User: I have two sequences, a target and a 69-residue minibinder against it.
Target, a YCII-related domain-containing protein from Ktedonobacteria: MFDIPENMIVYYLRLLKRGPNWTPEETPELEQLQSAHLAYGQKLRAEGKLIINGPLIDNGYLRGCGIFRTASLEEAQALSDADPAVQAGRLVSEVHPWMTFKGIFPD
Starting binder: SKYYFSDILSKIIFKLIIAAYIYEYGRENIQKDPELVEKIKKILREYFKYFASWSDETIDELVDKYIYN

Co-folded model of the target and the binder:
């Protein structure tokens, strides 16, 4: 734990990368997994745990990103690991503490 | 090395902040509201000058790109 200036806040940046089970194909099973992945993100946003998320569409190593608003890195990591796409090995997640200005996001 | 990872991270953070504003207000509403566009630019100039050493011109161009394109 480190000191947080009064005008700053810590969020947790999630990066999603291609996982060991990633494939370029589109199958009904992968479409169902994608739907579950998107629904999980919407659930986390409704619960206030995820401020914003979205895909990275440049066909690179990174596939998605998001910002968690959680009490701790451990909570953000656990939520990110519970993502159906991460559980299936289609994606791999890493989570980083990110210090920024209070008020950087809209109310 | 340092700048490579920092540059990628900065671009991701920039996109996430813009996406949060688009989600909150709607792209069309932002496009119609020059005061809101200027507010977004001011917030992003403050952050990215501090943490990424981006110029105001770079920040303004990227905001315009994501809002109007």
């Amino acid at each position: 734990m480190f000191d947080i200036p009064e005008n700053m806040i810590v969020y947790y940046l999630r990066l999603l990368k291609r996982g060991p089970n990633w494939t370029p194909e589109e199958t009904p099973e992968l479409e169902q997994l994608q739907s579950a992945h998107l629904a999980y993100g919407q659930k986390l946003r409704a619960e206030g745990k995820l401020i914003i998320n979205g895909p990275l569409i440049d066909n690179g190593y990174l596939r998605g990103c998001g910002i968690f608003r959680t009490a701790s890195l451990e909570e953000a990591q656990a939520l990110s690991d519970a993502d159906p796409a991460v559980q299936a090995g289609r994606l791999v997640s890493e989570v980083h503490p990110w210090m920024t200005f209070k008020g950087i996001f809209p109310d | 090395s340092k700048y490579y990872f920092s540059d990628i991270l900065s671009k991701i953070i920039f996109k996430l902040i813009i996406a949060a504003y688009i989600y909150e207000y709607g792209r069309e509403n932002i496009q119609k509201d020059p005061e809101l566009v200027e507010k977004i630019k001011k917030i992003l100039r403050e952050y990215f000058k501090y943490f990424a050493s981006w110029s105001d011109e770079t920040i303004d161009e990227l905001v315009d790109k994501y809002i109007y394109n």
Where do they meet?

Model: Two binder helices do most of the work. Helix 1 lays I12, I13, L16, I17, A19, A20 and Y21 over a largely greasy surface: the target's I52, L56, C65, G66, I67 and W98, then its loop I104-F105-P106. Helix 3 adds I43, E46, Y47, Y50 and F51, mostly around the target's W98 to F101. Charge sits at the edges, with the target's R45 near the binder's Y23 and its D107 at the end of the loop. The structures are all modelled and the verdicts on binding are drawn from them; nothing here has been measured.

User: Take Y23W and E24K together, on helix 1. What happens?

Model: The pair is predicted to be tolerated, with no real change, so the parent stays as it is. Y23 packs on the target's R45, while W23 only brushes R45 and I52. K24 keeps E24's contact with P106 and adds a hydrogen bond to the backbone of D107. The looser contact and the new bond may offset each other.

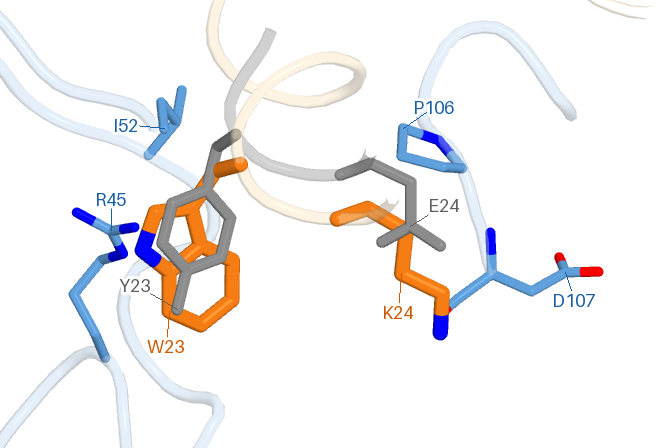
Binder mutations Y23W and E24K beside the target's R45, I52, P106 and D107, with old side chains gray, new ones orange and target residues blue. Throughout, dashed lines are the polar contacts of just the one model drawn; the text goes by what most predictions agree on, which may be fewer bonds.

User: What about L16M, I17Y, A20M and Y21L, all on helix 1?

Model: The modelled interface deteriorates badly, and the parent is kept. Before the change, L16 packs on I52, C65, G66 and I67, I17 on I104 and F105, and A20 on I52, F105 and P106. Y21 packs on F105 and P106 and hydrogen-bonds to the backbone of I104. The new complex has no dependable placement, so its contacts can't be read. Adding bulk at A20 and I17 probably crowds a close fit, but four mutations at once leave the blame shared.

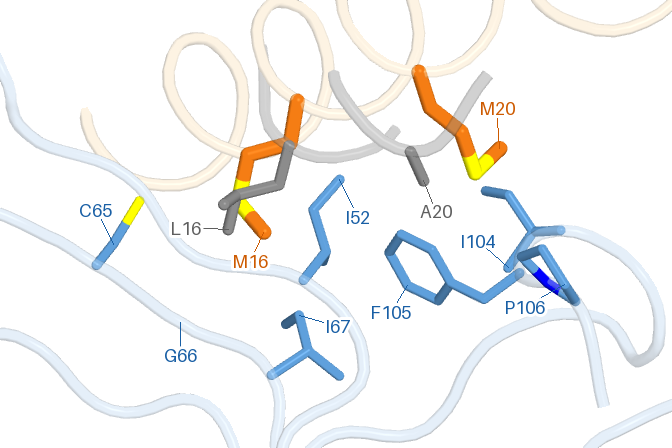
Binder mutations L16M and A20M near the target's I52, C65, G66, I67, I104, F105 and P106.

User: And A19G, Y21F and E24D on helix 1, with Y47F on helix 3?

Model: This design is predicted to bind much more weakly, so none of it carries forward. In the parent, A19 packs on I52, E24 on P106, and Y47 on W98, T100, F101 and I104, with a hydrogen bond to W98. Y21F and Y47F keep the aromatic rings but remove both hydroxyls, and with them the side-chain hydrogen bonds. That is a plausible cause, though the mutations aren't separated and the new pose is unreliable.

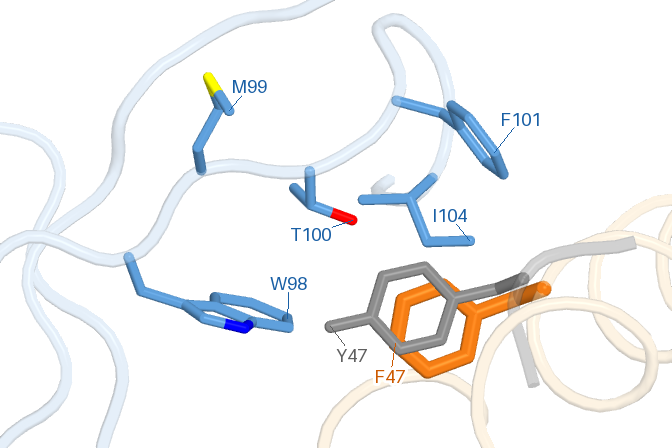
Binder mutation Y47F near the target's W98, M99, T100, F101 and I104.

User: Try L16I with E24D.

Model: Together they are predicted to be severely damaging, and the parent is unchanged. L16 sits mid-helix against I52, C65, G66 and I67. Isoleucine is just as greasy but shaped differently, so the pocket may be particular about shape. E24D also shortens the acid beside P106. The model doesn't settle on one arrangement, so neither mutation can be singled out.

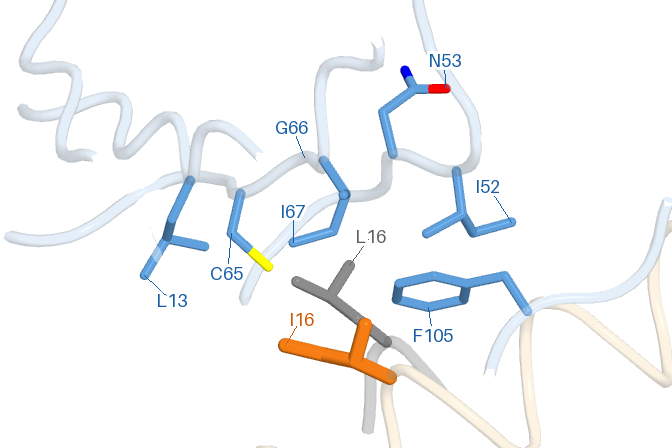
Binder mutation L16I near the target's L13, I52, N53, C65, G66, I67 and F105.

User: Now I17K, again with E24D.

Model: The modelled interface deteriorates by a large margin; the parent stays. I17 packs on I104 and F105, a greasy spot where a lysine's charge is likely to be unwelcome. E24D is present too, and the new contacts are too uncertain to divide the loss.

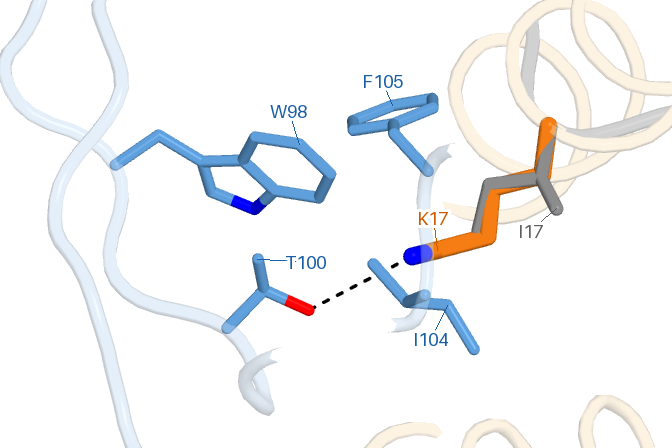
Binder mutation I17K near the target's W98, T100, I104 and F105.

User: How do I13L on helix 1 and E46K on helix 3 do?

Model: They are predicted to bind more weakly, a plain loss, so the parent holds. Yet the contacts look healthy: L13 still packs on the target's W98 and gains its L13, and K46 still packs on F101 as E46 did. The contacts don't explain the drop.

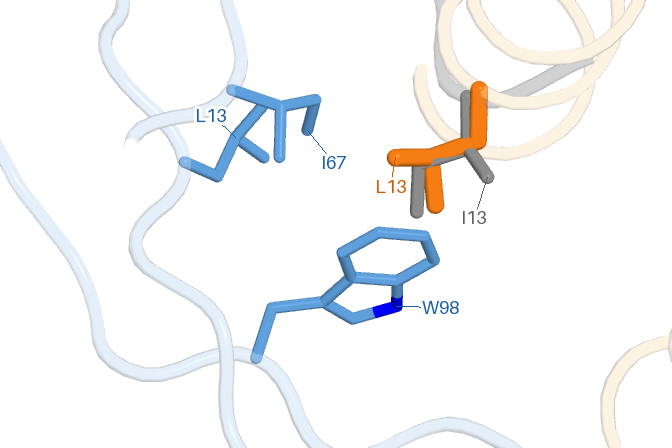
Binder mutation I13L near the target's L13, I67 and W98.

User: What of L9I, A19S, Y21R and Y47L?

Model: As a set they are predicted to be damaging, and the parent is retained. I9 and S19 change little: I9 grazes the target's L15 instead of its L13, and S19 still packs on I52. R21 hydrogen-bonds to the backbone of G103 and I104 but loses Y21's packing on F105 and P106. L47 keeps only F101, without the W98 hydrogen bond. Losing two aromatic side chains is the likeliest reason, though the set doesn't prove it.

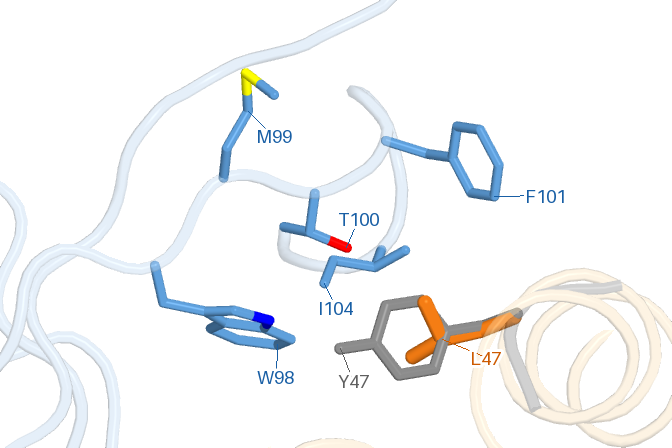
Binder mutation Y47L near the target's W98, M99, T100, F101 and I104.

User: And F14M, Y21R, I43L and A52G?

Model: The modelled interface deteriorates clearly, so the parent remains. F14 and A52 have no steady target contact before or after. L43 still packs on I104, as I43 does. R21 now makes only glancing contact with G103 to P106, without Y21's hydrogen bond. An arginine seems a poor replacement for the tyrosine ring here, but it doesn't act alone.

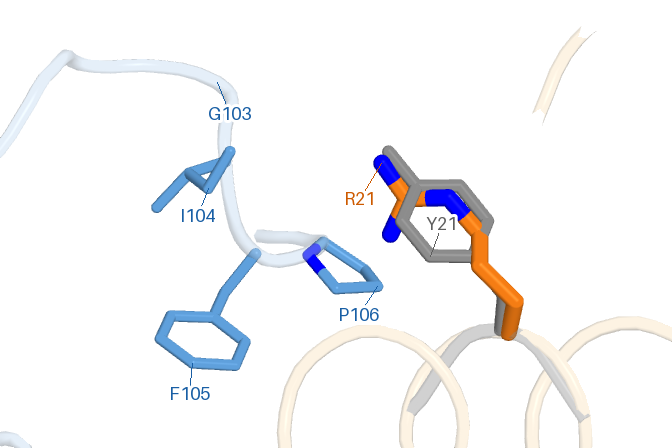
Binder mutation Y21R near the target's G103, I104, F105 and P106.

User: Next, L9A, Y21F, I43M and A52G.

Model: This design is predicted to bind far more weakly; the parent is untouched. Y21F would keep the ring and drop the hydroxyl that bonds to I104's backbone. L9A trims a residue that only grazes the target's L13, and I43M alters the one packing on I104. With no trustworthy new pose, the cause stays open.

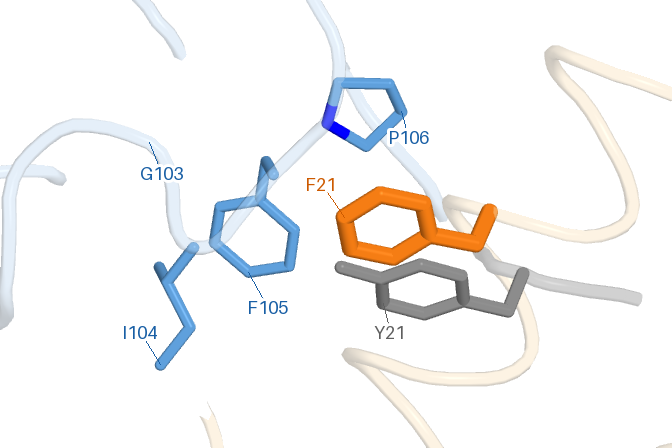
Binder mutation Y21F near the target's G103, I104, F105 and P106.

User: What about L9E, Y23F, I43L and F51L?

Model: The combination is predicted to be damaging, so the parent keeps its place. F51, on helix 3, packs on M8 and F101; leucine is greasy but has no aromatic ring. L9E puts a charge near the target's L13. Either could hurt, but the modelled complex is too unsettled to say which.

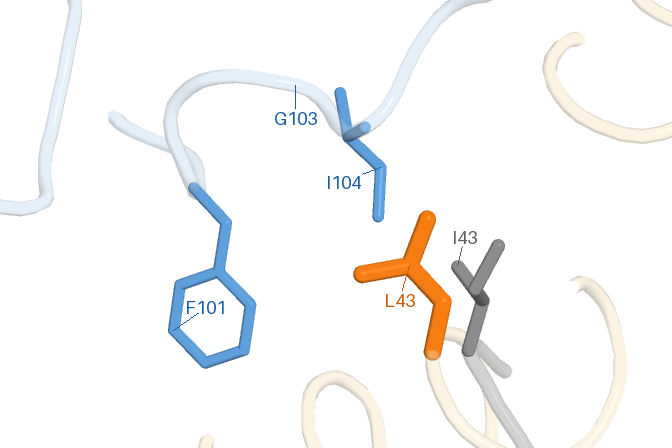
Binder mutation I43L near the target's F101, G103 and I104.

User: Consider L9F with Y21L.

Model: The modelled interface deteriorates heavily, and neither mutation is kept. Y21L removes both the ring facing F105 and P106 and the hydroxyl bonded to I104's backbone, which probably matters. L9F enlarges a residue at the edge, however, so the loss can't be assigned to Y21L alone, and no reliable new contacts are available.

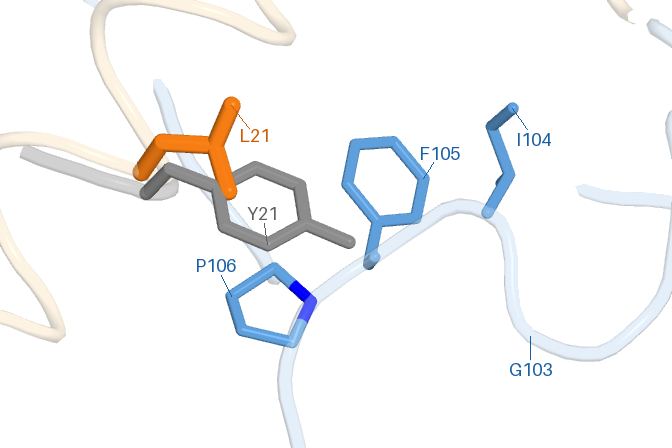
Binder mutation Y21L, laid onto the earlier design's pose, near the target's G103, I104, F105 and P106.

User: Now F5Q, in the loop before helix 1, with I17V.

Model: The pair is predicted to be advantageous, a plain gain, and both mutations join the parent. V17 holds the same contacts with I104 and F105 as I17, so a slightly smaller greasy side chain fits there. Q5 lightly touches W98, where F5 has no steady contact. Which of the two brings the gain is unknown.

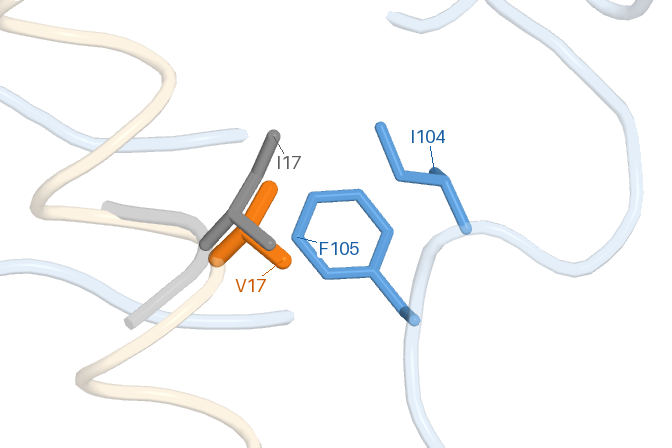
Binder mutation I17V near the target's I104 and F105.

User: Y47Q by itself?

Model: On its own it is predicted to be severely damaging, so Y47 stays. Glutamine is polar, but it lacks the aromatic ring that packs on W98, T100, F101 and I104. Being the only mutation, it carries the whole loss, even though its new contacts can't be read with confidence.

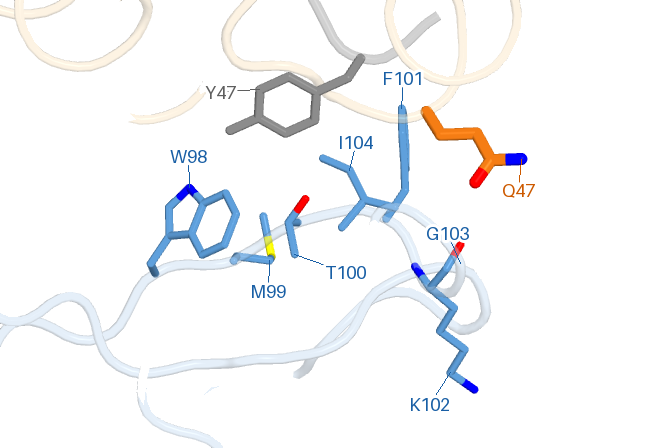
Binder mutation Y47Q, laid onto the earlier design's pose, near the target's W98 to I104.

User: E24H, also alone?

Model: It is predicted to bind more tightly, a plain gain, and H24 enters the parent. H24 packs on P106 just as E24 does, and Y21 next door now packs on I104 as well. Removing a negative charge close to the target's D107 may help.

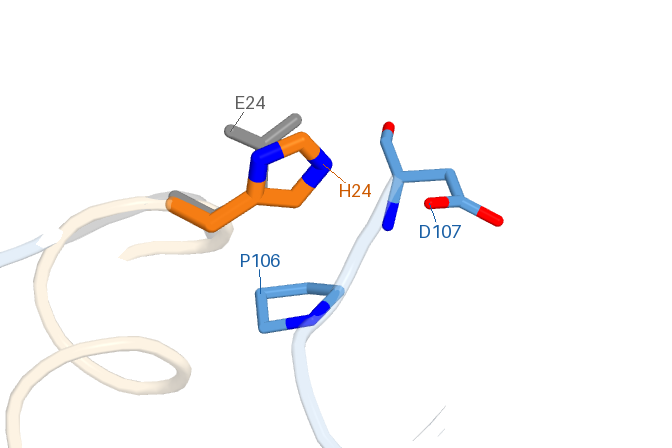
Binder mutation E24H near the target's P106 and D107.

User: Y23E on helix 1 with E61K on helix 4?

Model: They are predicted to be tolerated, with the ranking about level, so the parent doesn't change. E23 trades packing on R45 for a salt bridge with it, a sensible match of charges that seems to pay little here. Residue 61 has no steady target contact either way.

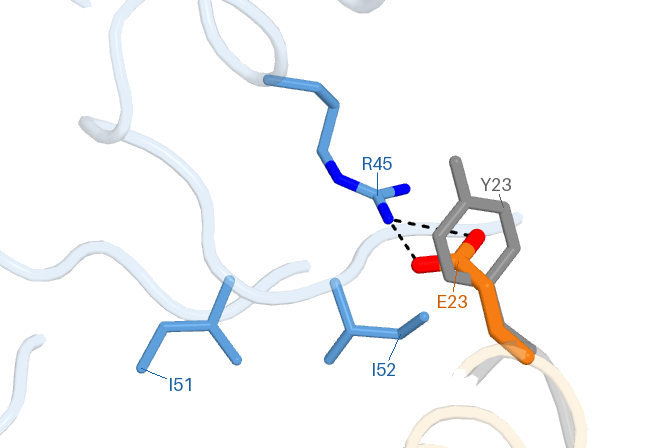
Binder mutation Y23E near the target's R45, I51 and I52.

User: Y3A, I13R, V17F and F51D together?

Model: The modelled interface deteriorates drastically, and the parent stands. Y3 packs on M99, I13 on W98, V17 on I104 and F105, and F51 on M8, M99 and F101. Two of these greasy contacts become charged, which is likely costly, but the four mutations can't be untangled and the new pose is unclear.

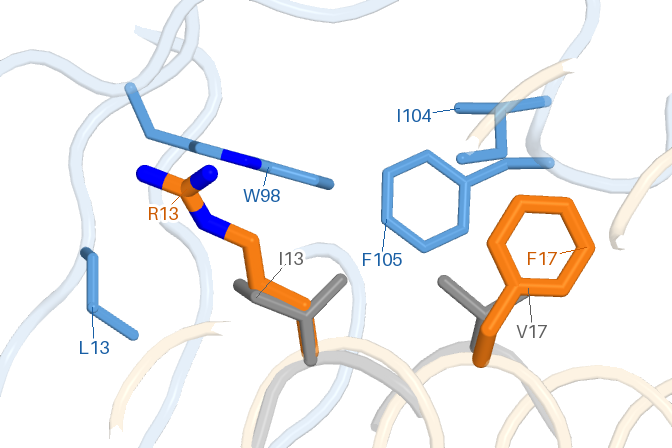
Binder mutations I13R and V17F, laid onto the earlier design's pose, near the target's L13, W98, I104 and F105.

User: Y47I alone?

Model: It is predicted to be damaging, plainly so, and Y47 is kept. I47 still packs on F101 and I104 but loses W98, its hydrogen bond and T100. Y3 and F51 also let go of M99. Greasiness alone doesn't seem to replace a tyrosine that also bonds.

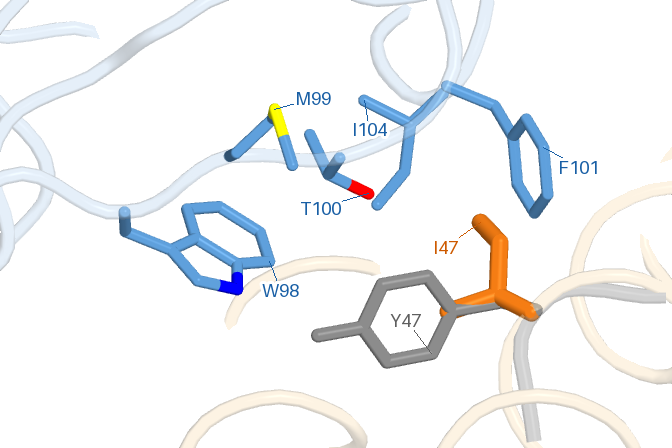
Binder mutation Y47I near the target's W98, M99, T100, F101 and I104.

User: I13R, A19F, Y23W and E46F?

Model: This design is predicted to bind much more weakly, so the parent is unchanged. R13 and F46 keep their partners, W98 and F101, but F19 only skims I52 and W23 loses steady contact. I43 comes off I104, and Y47 swaps its W98 bond for one to the backbone of K102. The bulk of F19 may push the helix off its fit, though that isn't isolated.

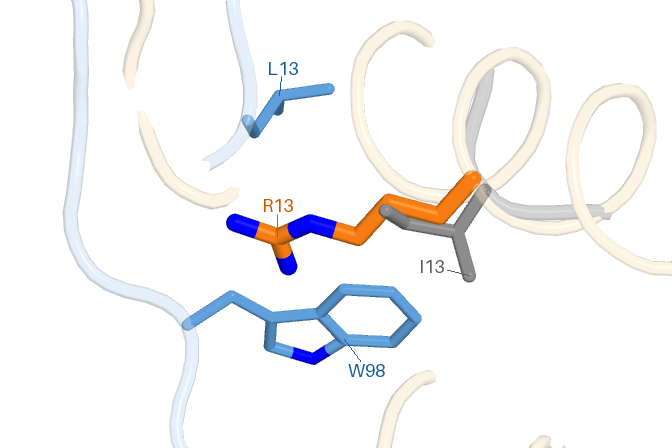
Binder mutation I13R near the target's L13 and W98.

User: L9I, A19S and Y23E on helix 1, with E46P on helix 3?

Model: The modelled interface improves plainly, and all four mutations are carried forward. I9 packs on the target's L13, which L9 only grazes. S19 keeps I52, E23 forms a salt bridge with R45, and P46 still packs on F101, although Y50 loses M8. The better contact at I9 and the matched charges may contribute, but no single mutation earns the credit. Proline usually suits a helix poorly, and the contacts don't show why it is accepted.

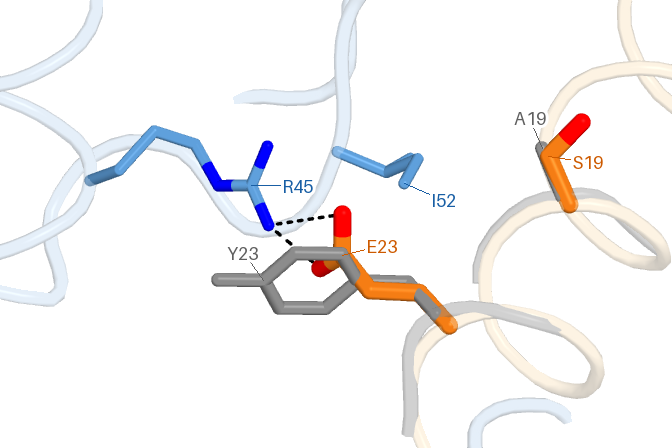
Binder mutations A19S and Y23E near the target's R45 and I52.

User: Which design ends up best?

Model: The last one, carrying F5Q, L9I, I17V, A19S, Y23E, E24H and E46P. It is predicted to bind far more tightly than the start.
Final binder: SKYYQSDIISKIIFKLVISAYIEHYGRENIQKDPELVEKIKKILRPYFKYFASWSDETIDELVDKYIYN

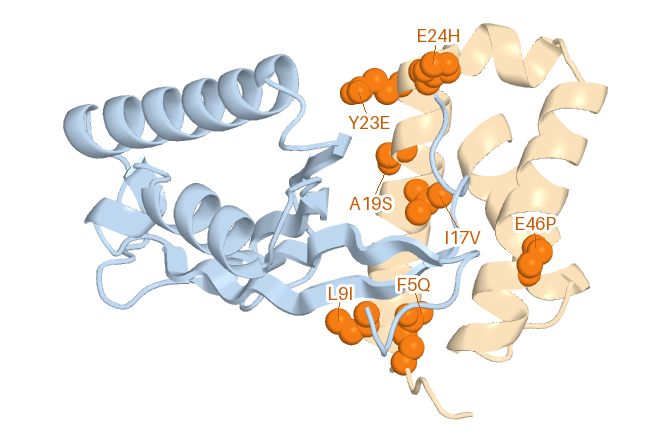
The whole final complex, with the target pale blue, the binder pale orange and the side chains that differ from the start as orange spheres.

User: So what does this target want from a binder?

Model: The predictions favor a greasy helix 1 with a close fit. L16 covers I52, C65, G66 and I67, and both replacements tried, methionine and isoleucine, come in designs that fail badly. At 17, valine or isoleucine suits I104 and F105; designs with lysine, tyrosine or phenylalanine there do far worse. Keep 19 small, as alanine or serine, and 13 greasy against W98.

Tyrosine is favored at two positions. At 47 the evidence is firmest, since glutamine and isoleucine each lose on their own: the site seems to want a ring and a hydrogen bond together. At 21, every design with phenylalanine, leucine or arginine loses, but always alongside other mutations.

At the edges, match the charge. A glutamate at 23 can pair with R45, though the benefit is uncertain, and histidine at 24 is favored beside P106 and D107, while every design with aspartate there fails. Avoid charge facing the greasy core and extra bulk at 17 or 19. Treat P46 as accepted in one winning combination, not as a general rule.